# Nanobody substitutions against a putative quinol monooxygenase

The target is a putative quinol monooxygenase from Roseobacteraceae.

Target sequence: MNDIVHWVLEVEVKPGCLDGFLALMTELIEVTRQETGALSYEWTFNEDKTVCCLYERYRTSDDALIHLSSFDTFETRFLDLCVPVDFTVMGRPSEALRAKLAPDAPSYRTFEAGFHKAAVADH

Starting nanobody, numbered sequentially along the chain: EVQLVESGGGVVQPGGSLRLSCVASRITYSLYRMAWYRQTPGNQRDWLATIRGNGNTGYADSVKGRFTVSRDNAKNTVYLQMNSLRPEDTALYYCRDFYDQYWGQGTLVTVSS

All structures and effects on binding described here come from computational prediction, and none has been measured.

## CDR contacts with target L79 to V85 and P103 to A105

How does the starting binder, the first baseline, respond to T50→Y in CDR2 together with Y99→M in CDR3?

Result: The candidate ranks far lower and cannot be placed reliably on the target. In the baseline, T50 hydrogen-bonds to the backbone of target P103 and rests against P103 and A105, while Y99 meets target K14 and V83. Either substitution could be responsible, and neither is kept.

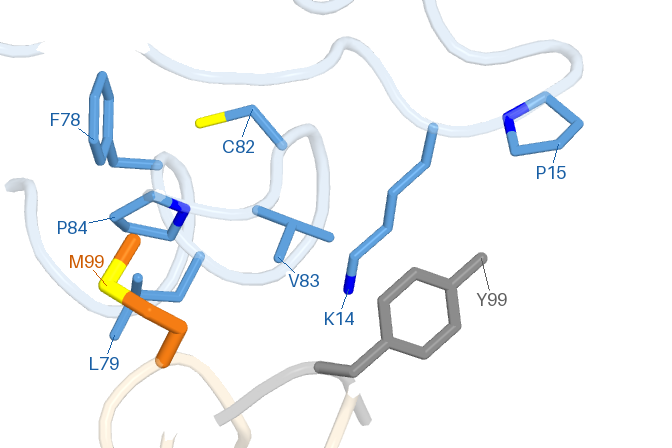
Y99→M near target K14, L79 and V83, with the candidate laid onto the earlier pose, the old side chain gray, the new one orange and target residues blue. Dashes in these pictures mark polar contacts in a single prediction; the description keeps to bonds found in a majority of the models.

What does Y29→L do in CDR1?

Result: Predicted affinity is essentially unchanged. Neither side chain makes lasting contact with the target, which probably explains the tolerance. Y29 stays.

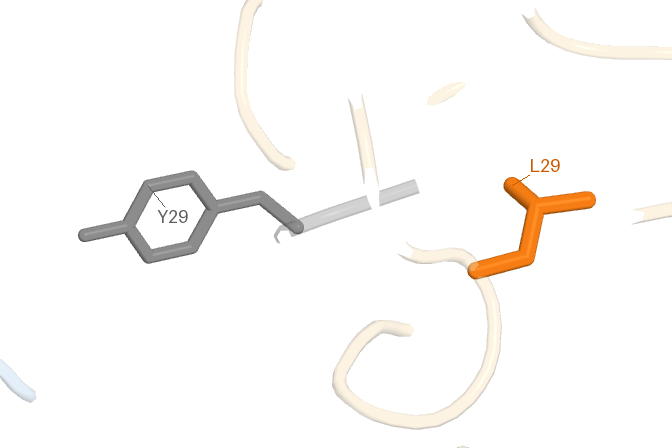
Y29→L, with the old binder laid onto the new pose and no target residue near enough to draw.

What is the effect of F98→M in CDR3?

Result: The candidate scores about level with the baseline. F98 lies against target L79, whereas methionine only grazes it, so close aromatic contact here seems dispensable. F98 is retained.

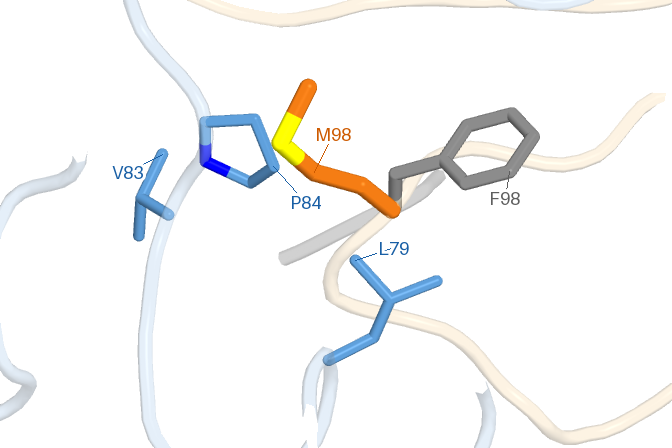
F98→M beside target L79, V83 and P84.

How does Y32→W in CDR1 fare alongside T50→P?

Result: The pair scores far below the baseline, with no trustworthy bound arrangement. Tryptophan adds bulk where Y32 meets target V83 and V85, and proline lacks the hydroxyl that T50 offers the target's P103 backbone. Their effects cannot be separated, and both are dropped.

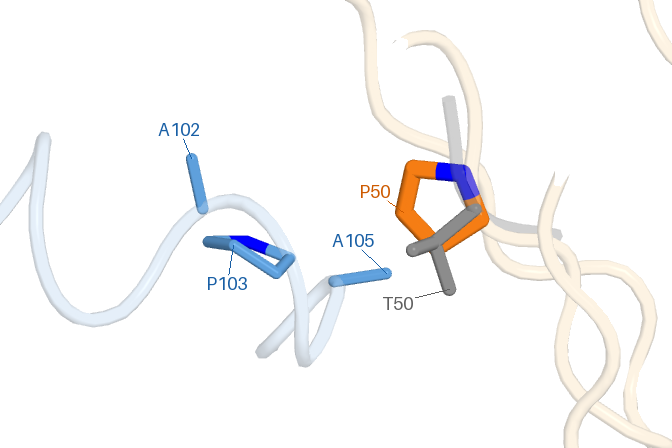
T50→P beside target A102, P103 and A105.

## CDR3 near target K14

What follows from D100→Y in CDR3?

Result: The substitution is predicted to strengthen binding, and Y100 joins the baseline. Both aspartate and tyrosine only brush target K14, so the contacts do not explain the gain.

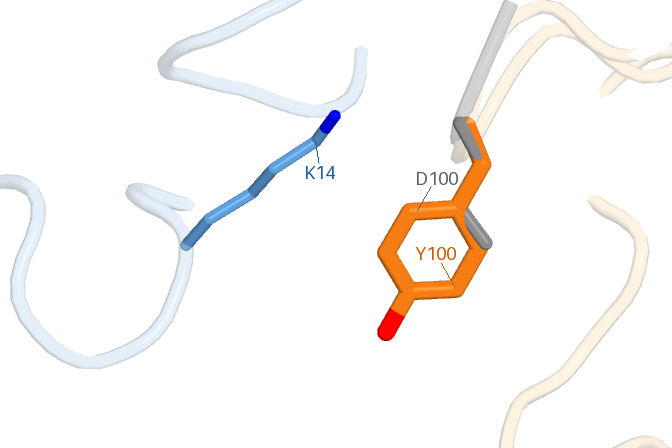
D100→Y near target K14.

What about Y99→L next door?

Result: Predicted affinity is lower, so Y99 stays. Leucine preserves both the binder's backbone hydrogen bond to target K14 and the contact with target V83. The broad tyrosine ring may cover this surface better than a branched aliphatic group.

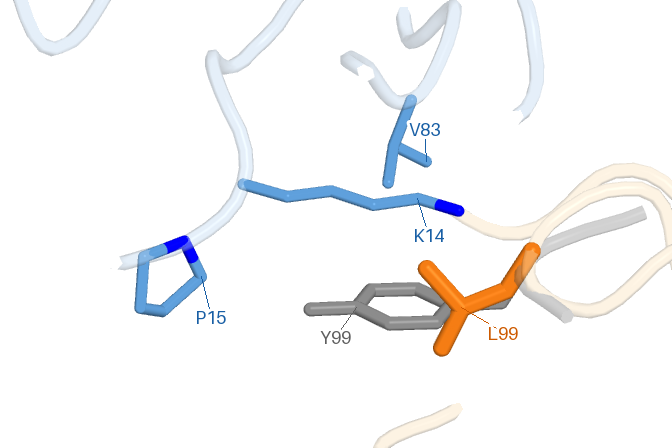
Y99→L beside target K14, P15 and V83.

How does Y99→R compare with the baseline?

Result: It ranks lower and is set aside. Arginine forms a salt bridge with target E12 and still meets V83, but the backbone hydrogen bond to K14 disappears. The new charge pair apparently does not repay what tyrosine provides.

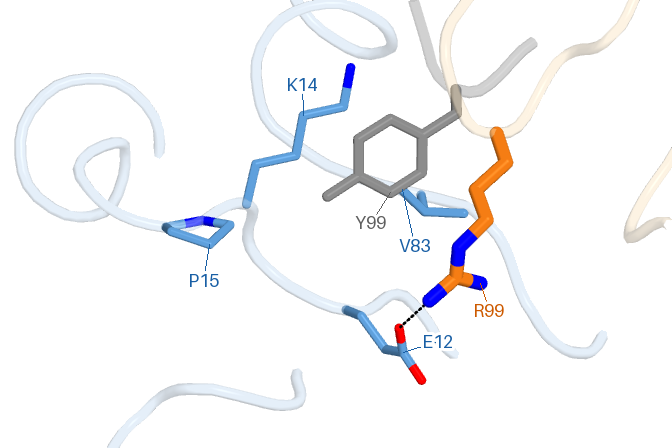
Y99→R among target E12, K14, P15 and V83.

## CDR2 and CDR1 along target P84 and P103 to S107

What happens with N56→K in CDR2?

Result: The predicted effect is negative, and N56 remains. Asparagine lies against target A105 and hydrogen-bonds to its backbone and to S107. Lysine keeps only the S107 bond, suggesting that a short amide fits this stretch better than a long, charged chain.

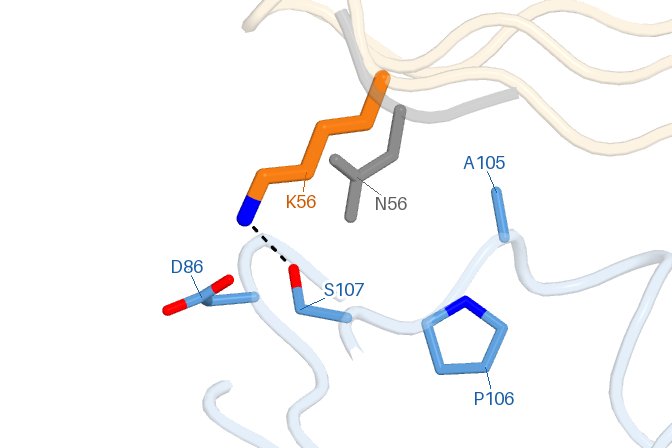
N56→K near target D86, A105, P106 and S107.

How does R52→K, also in CDR2, affect the design?

Result: The ranking hardly moves, and R52 stays. Arginine hydrogen-bonds to the backbone of target P84 and D104, while lysine bonds to that of D104 and A105. Both rest against A105, although binder T50 loses its contact there in the candidate. Arginine's particular bonding pattern appears replaceable.

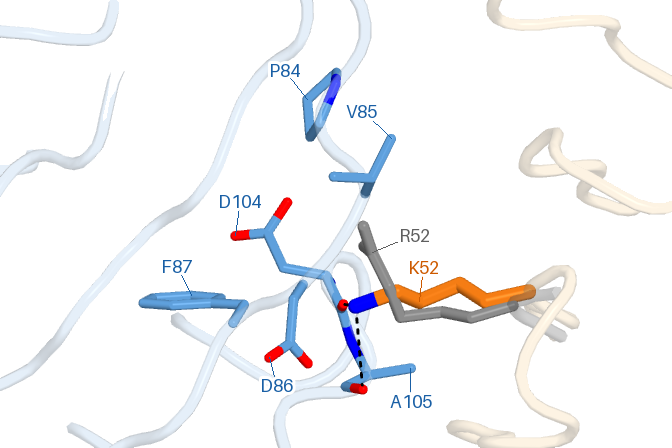
R52→K beside target P84, D86, D104 and A105.

What does T50→L do on its own?

Result: It ranks far below the baseline, and no dependable pose emerges. Leucine is larger than threonine and cannot hydrogen-bond to the target's P103 backbone. Tyrosine and proline here also accompanied a lost pose, but this candidate isolates the position. The site probably needs a small side chain with a well-placed hydroxyl, and T50 is kept.

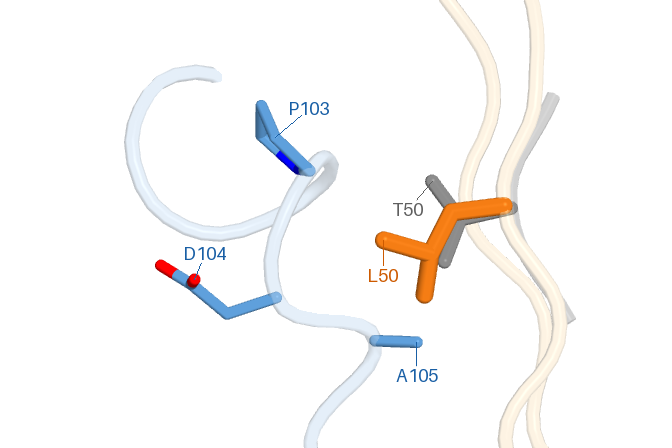
T50→L beside target P103, D104 and A105.

What is the outcome of combining R33→K in CDR1 with R52→L?

Result: The candidate scores above the baseline and replaces it. K33 keeps the salt bridge to target D104, giving up arginine's close fit against that residue and its bond to the P103 backbone. L52 sheds arginine's hydrogen bonds but still lies against target A105, a natural partner for a nonpolar side chain. Binder N54 gains a hydrogen bond to target D86, while binder N56 loses its bond to the A105 backbone. Neither substitution can be credited alone.

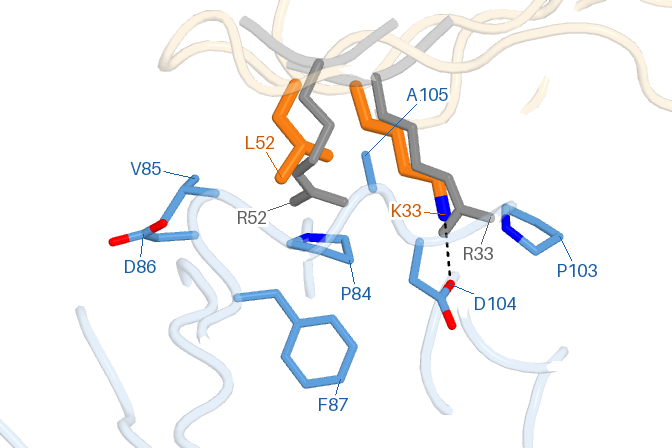
R52→L and R33→K near target P84, D86, P103, D104 and A105.

## CDR1 positions 30 to 33

What comes of S30→P?

Result: The predicted effect is neutral. Neither residue holds a contact with the target, and the loop seems to tolerate proline's rigidity. The baseline keeps S30.

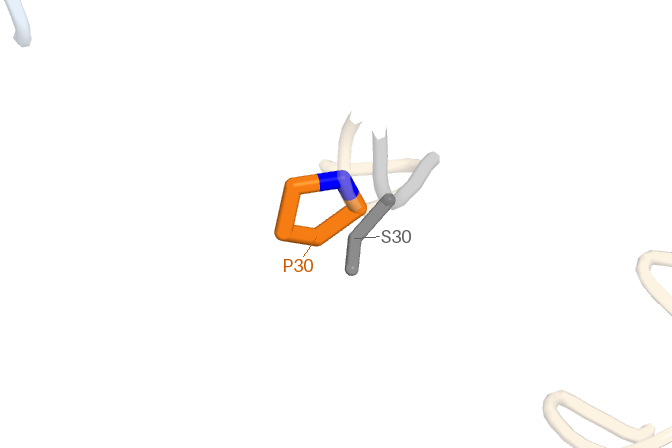
S30→P, with no target residue close enough to show.

How does the design respond to K33→M?

Result: Predicted affinity is higher, and M33 is carried forward. The salt bridge with target D104 gives way to contact with target P84. In CDR3, the F98 backbone gains a hydrogen bond to target K14, and Q101 gains one to the backbone of target L79. An exposed salt bridge competes with water, so a flexible nonpolar chain against a proline ring may be worth more, though the CDR3 adjustments could also contribute.

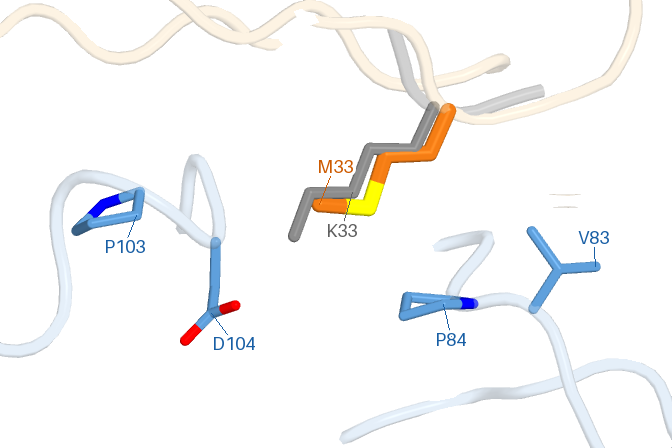
K33→M among target V83, P84, P103 and D104.

What does L31→P change?

Result: The candidate ranks about even with the baseline and is not adopted. Position 31 has no persistent target contact with either side chain. Neighbouring Y32 comes to rest against target E12, without evident benefit.

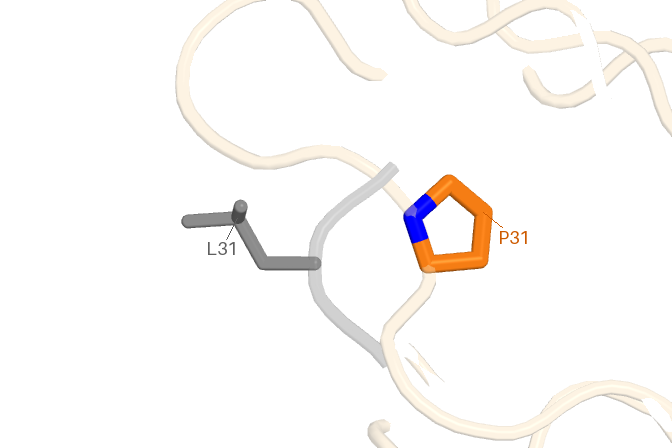
L31→P, with the old binder laid onto the new pose and no target residue within drawing range.

## CDR2 and CDR3 along the target's E12 and V83 to F87 strands

How do L52→G and Y59→R work together in CDR2?

Result: They are predicted to weaken binding, and both are discarded. Glycine gives up leucine's contacts with target D86 and A105, while position 59 only skims target A102 either way. Binder M33 shifts from target P84 to D104, and the F98–K14 and Q101–L79 bonds vanish, although binder N56 and Q101 gain bonds to target S107 and D80. A gap at position 52 is a plausible cause, but R59 cannot be ruled out.

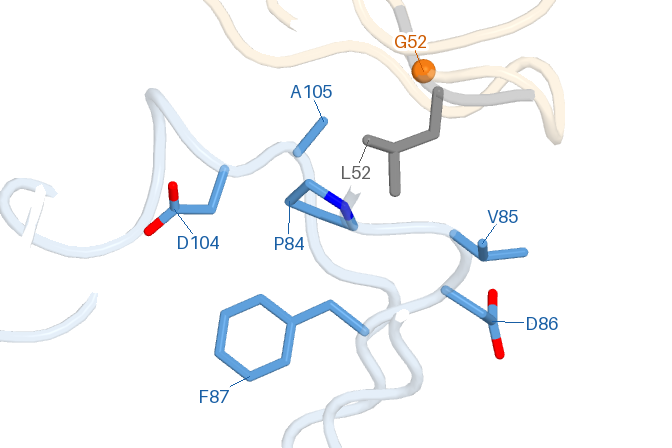
L52→G beside target P84, D86, D104 and A105.

What does Y99→R do now that the baseline carries M33 and L52?

Result: Predicted affinity is much lower, and Y99 stays. This time arginine keeps the backbone hydrogen bond to target K14 along with the E12 salt bridge and V83 contact, and binder N56 gains a bond to target S107. Tyrosine's close fit against K14 is lost. A missing backbone bond therefore cannot explain both arginine results, whereas loss of the ring could.

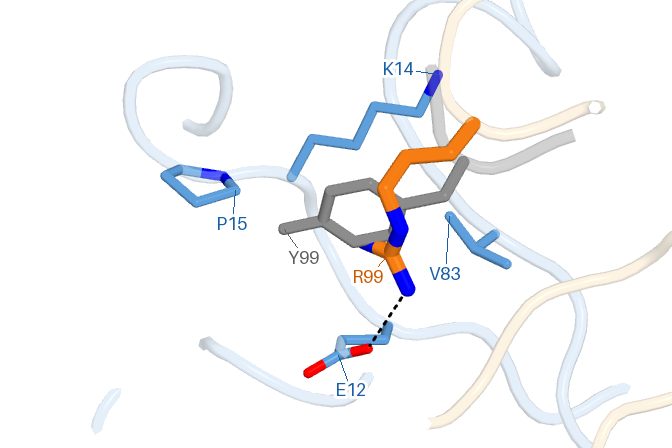
Y99→R near target E12, K14, P15 and V83.

What is the effect of L52→H with G58→S in CDR2?

Result: The candidate ranks far lower, so neither is kept. Histidine trades leucine's contacts with target D86 and A105 for contact with V85 and a hydrogen bond to its backbone. Where glycine hardly reached the target, serine bonds to the A102 backbone and meets A105. Binder N56 gains bonds to target A105 and S107, but the F98–K14 and Q101–L79 bonds disappear. The new CDR2 contacts may come at the expense of CDR3's fit, though the responsible substitution is unknown.

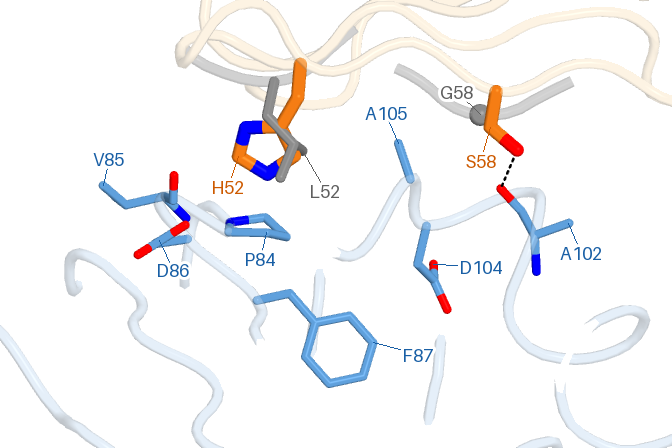
L52→H and G58→S near target V85, D86, A102 and A105.

How does Y99→V fare?

Result: It scores below the baseline and is not taken up. Valine retains the backbone bond to target K14 and the V83 contact, and binder N56 gains a bond to target S107, but the side chain no longer lies against K14. As with leucine and arginine, the missing aromatic surface is the likely cost.

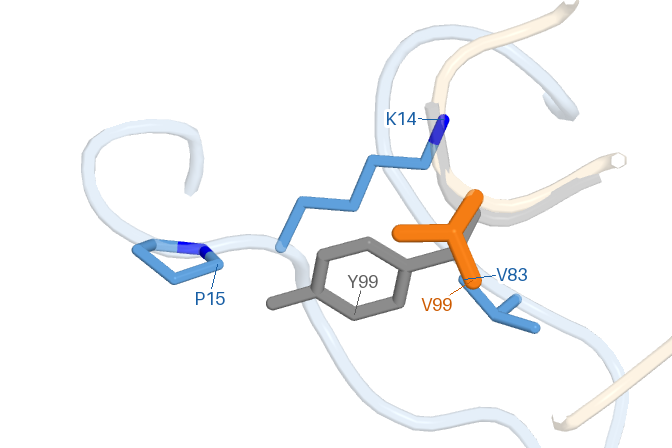
Y99→V beside target K14, P15 and V83.

What happens when N54→Y accompanies N56→I in CDR2?

Result: The predicted effect is strongly negative, and both asparagines stay. Y54 exchanges the hydrogen bond to target D86 for contact with V85. Position 56 only grazes the target, before and after. Binder T50 loses its snug contact with target P103, and the F98–K14 and Q101–L79 bonds go, while Q101 picks up target D80. Small polar residues may suit this edge better, but the pair's effects are inseparable.

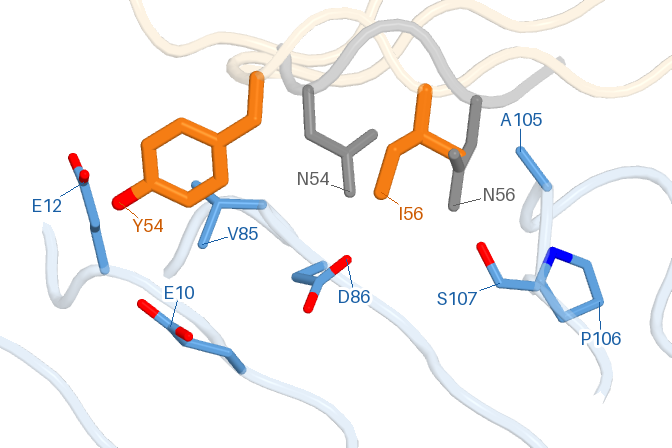
N56→I and N54→Y near target V85, D86, A105 and S107.

## The interface as a whole

The best design differs from the start by R33→M, R52→L and D100→Y. It ranks far higher than the starting binder, and its interface is predicted with confidence.

Final sequence: EVQLVESGGGVVQPGGSLRLSCVASRITYSLYMMAWYRQTPGNQRDWLATILGNGNTGYADSVKGRFTVSRDNAKNTVYLQMNSLRPEDTALYYCRDFYYQYWGQGTLVTVSS

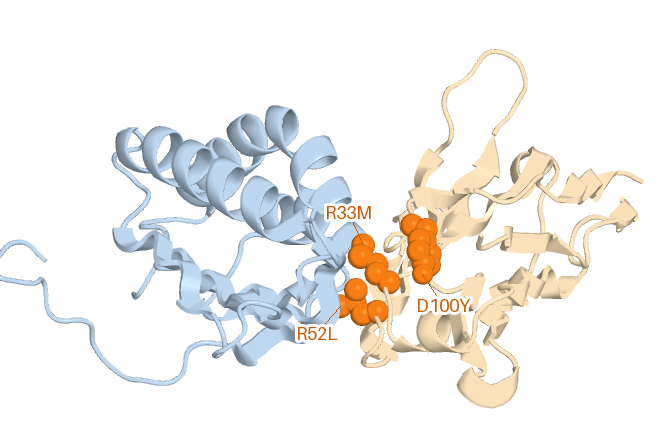
The final complex, with the target pale blue, the binder pale orange and side chains that differ from the start shown as orange spheres.

The predictions most clearly favor keeping binder T50, small and hydrogen-bonded to the target's P103 backbone, and Y99, aromatic against target K14 and V83. They prefer methionine to lysine at position 33, facing target P84, and tyrosine to aspartate at 100, for reasons the contacts leave open. Leucine at 52, against target D86 and A105, and asparagine at 54, bonded to D86, belong to the favored arrangement, though neither was tested alone. Asparagine is also preferred to lysine at 56.

Binder Y32 against target E12 and V83, framework W47 against A102 and P103, and F98 and Q101 around L79 complete the modelled interface. Position 98 tolerates methionine, and positions 29 to 31 are indifferent to the substitutions tried.

The predictions argue against added bulk at 50, loss of the ring at 99, and the paired CDR2 changes that disturb CDR3's hydrogen bonds. A new salt bridge or hydrogen bond is not enough in itself: this target appears to favor close nonpolar contact supported by well-placed polar groups.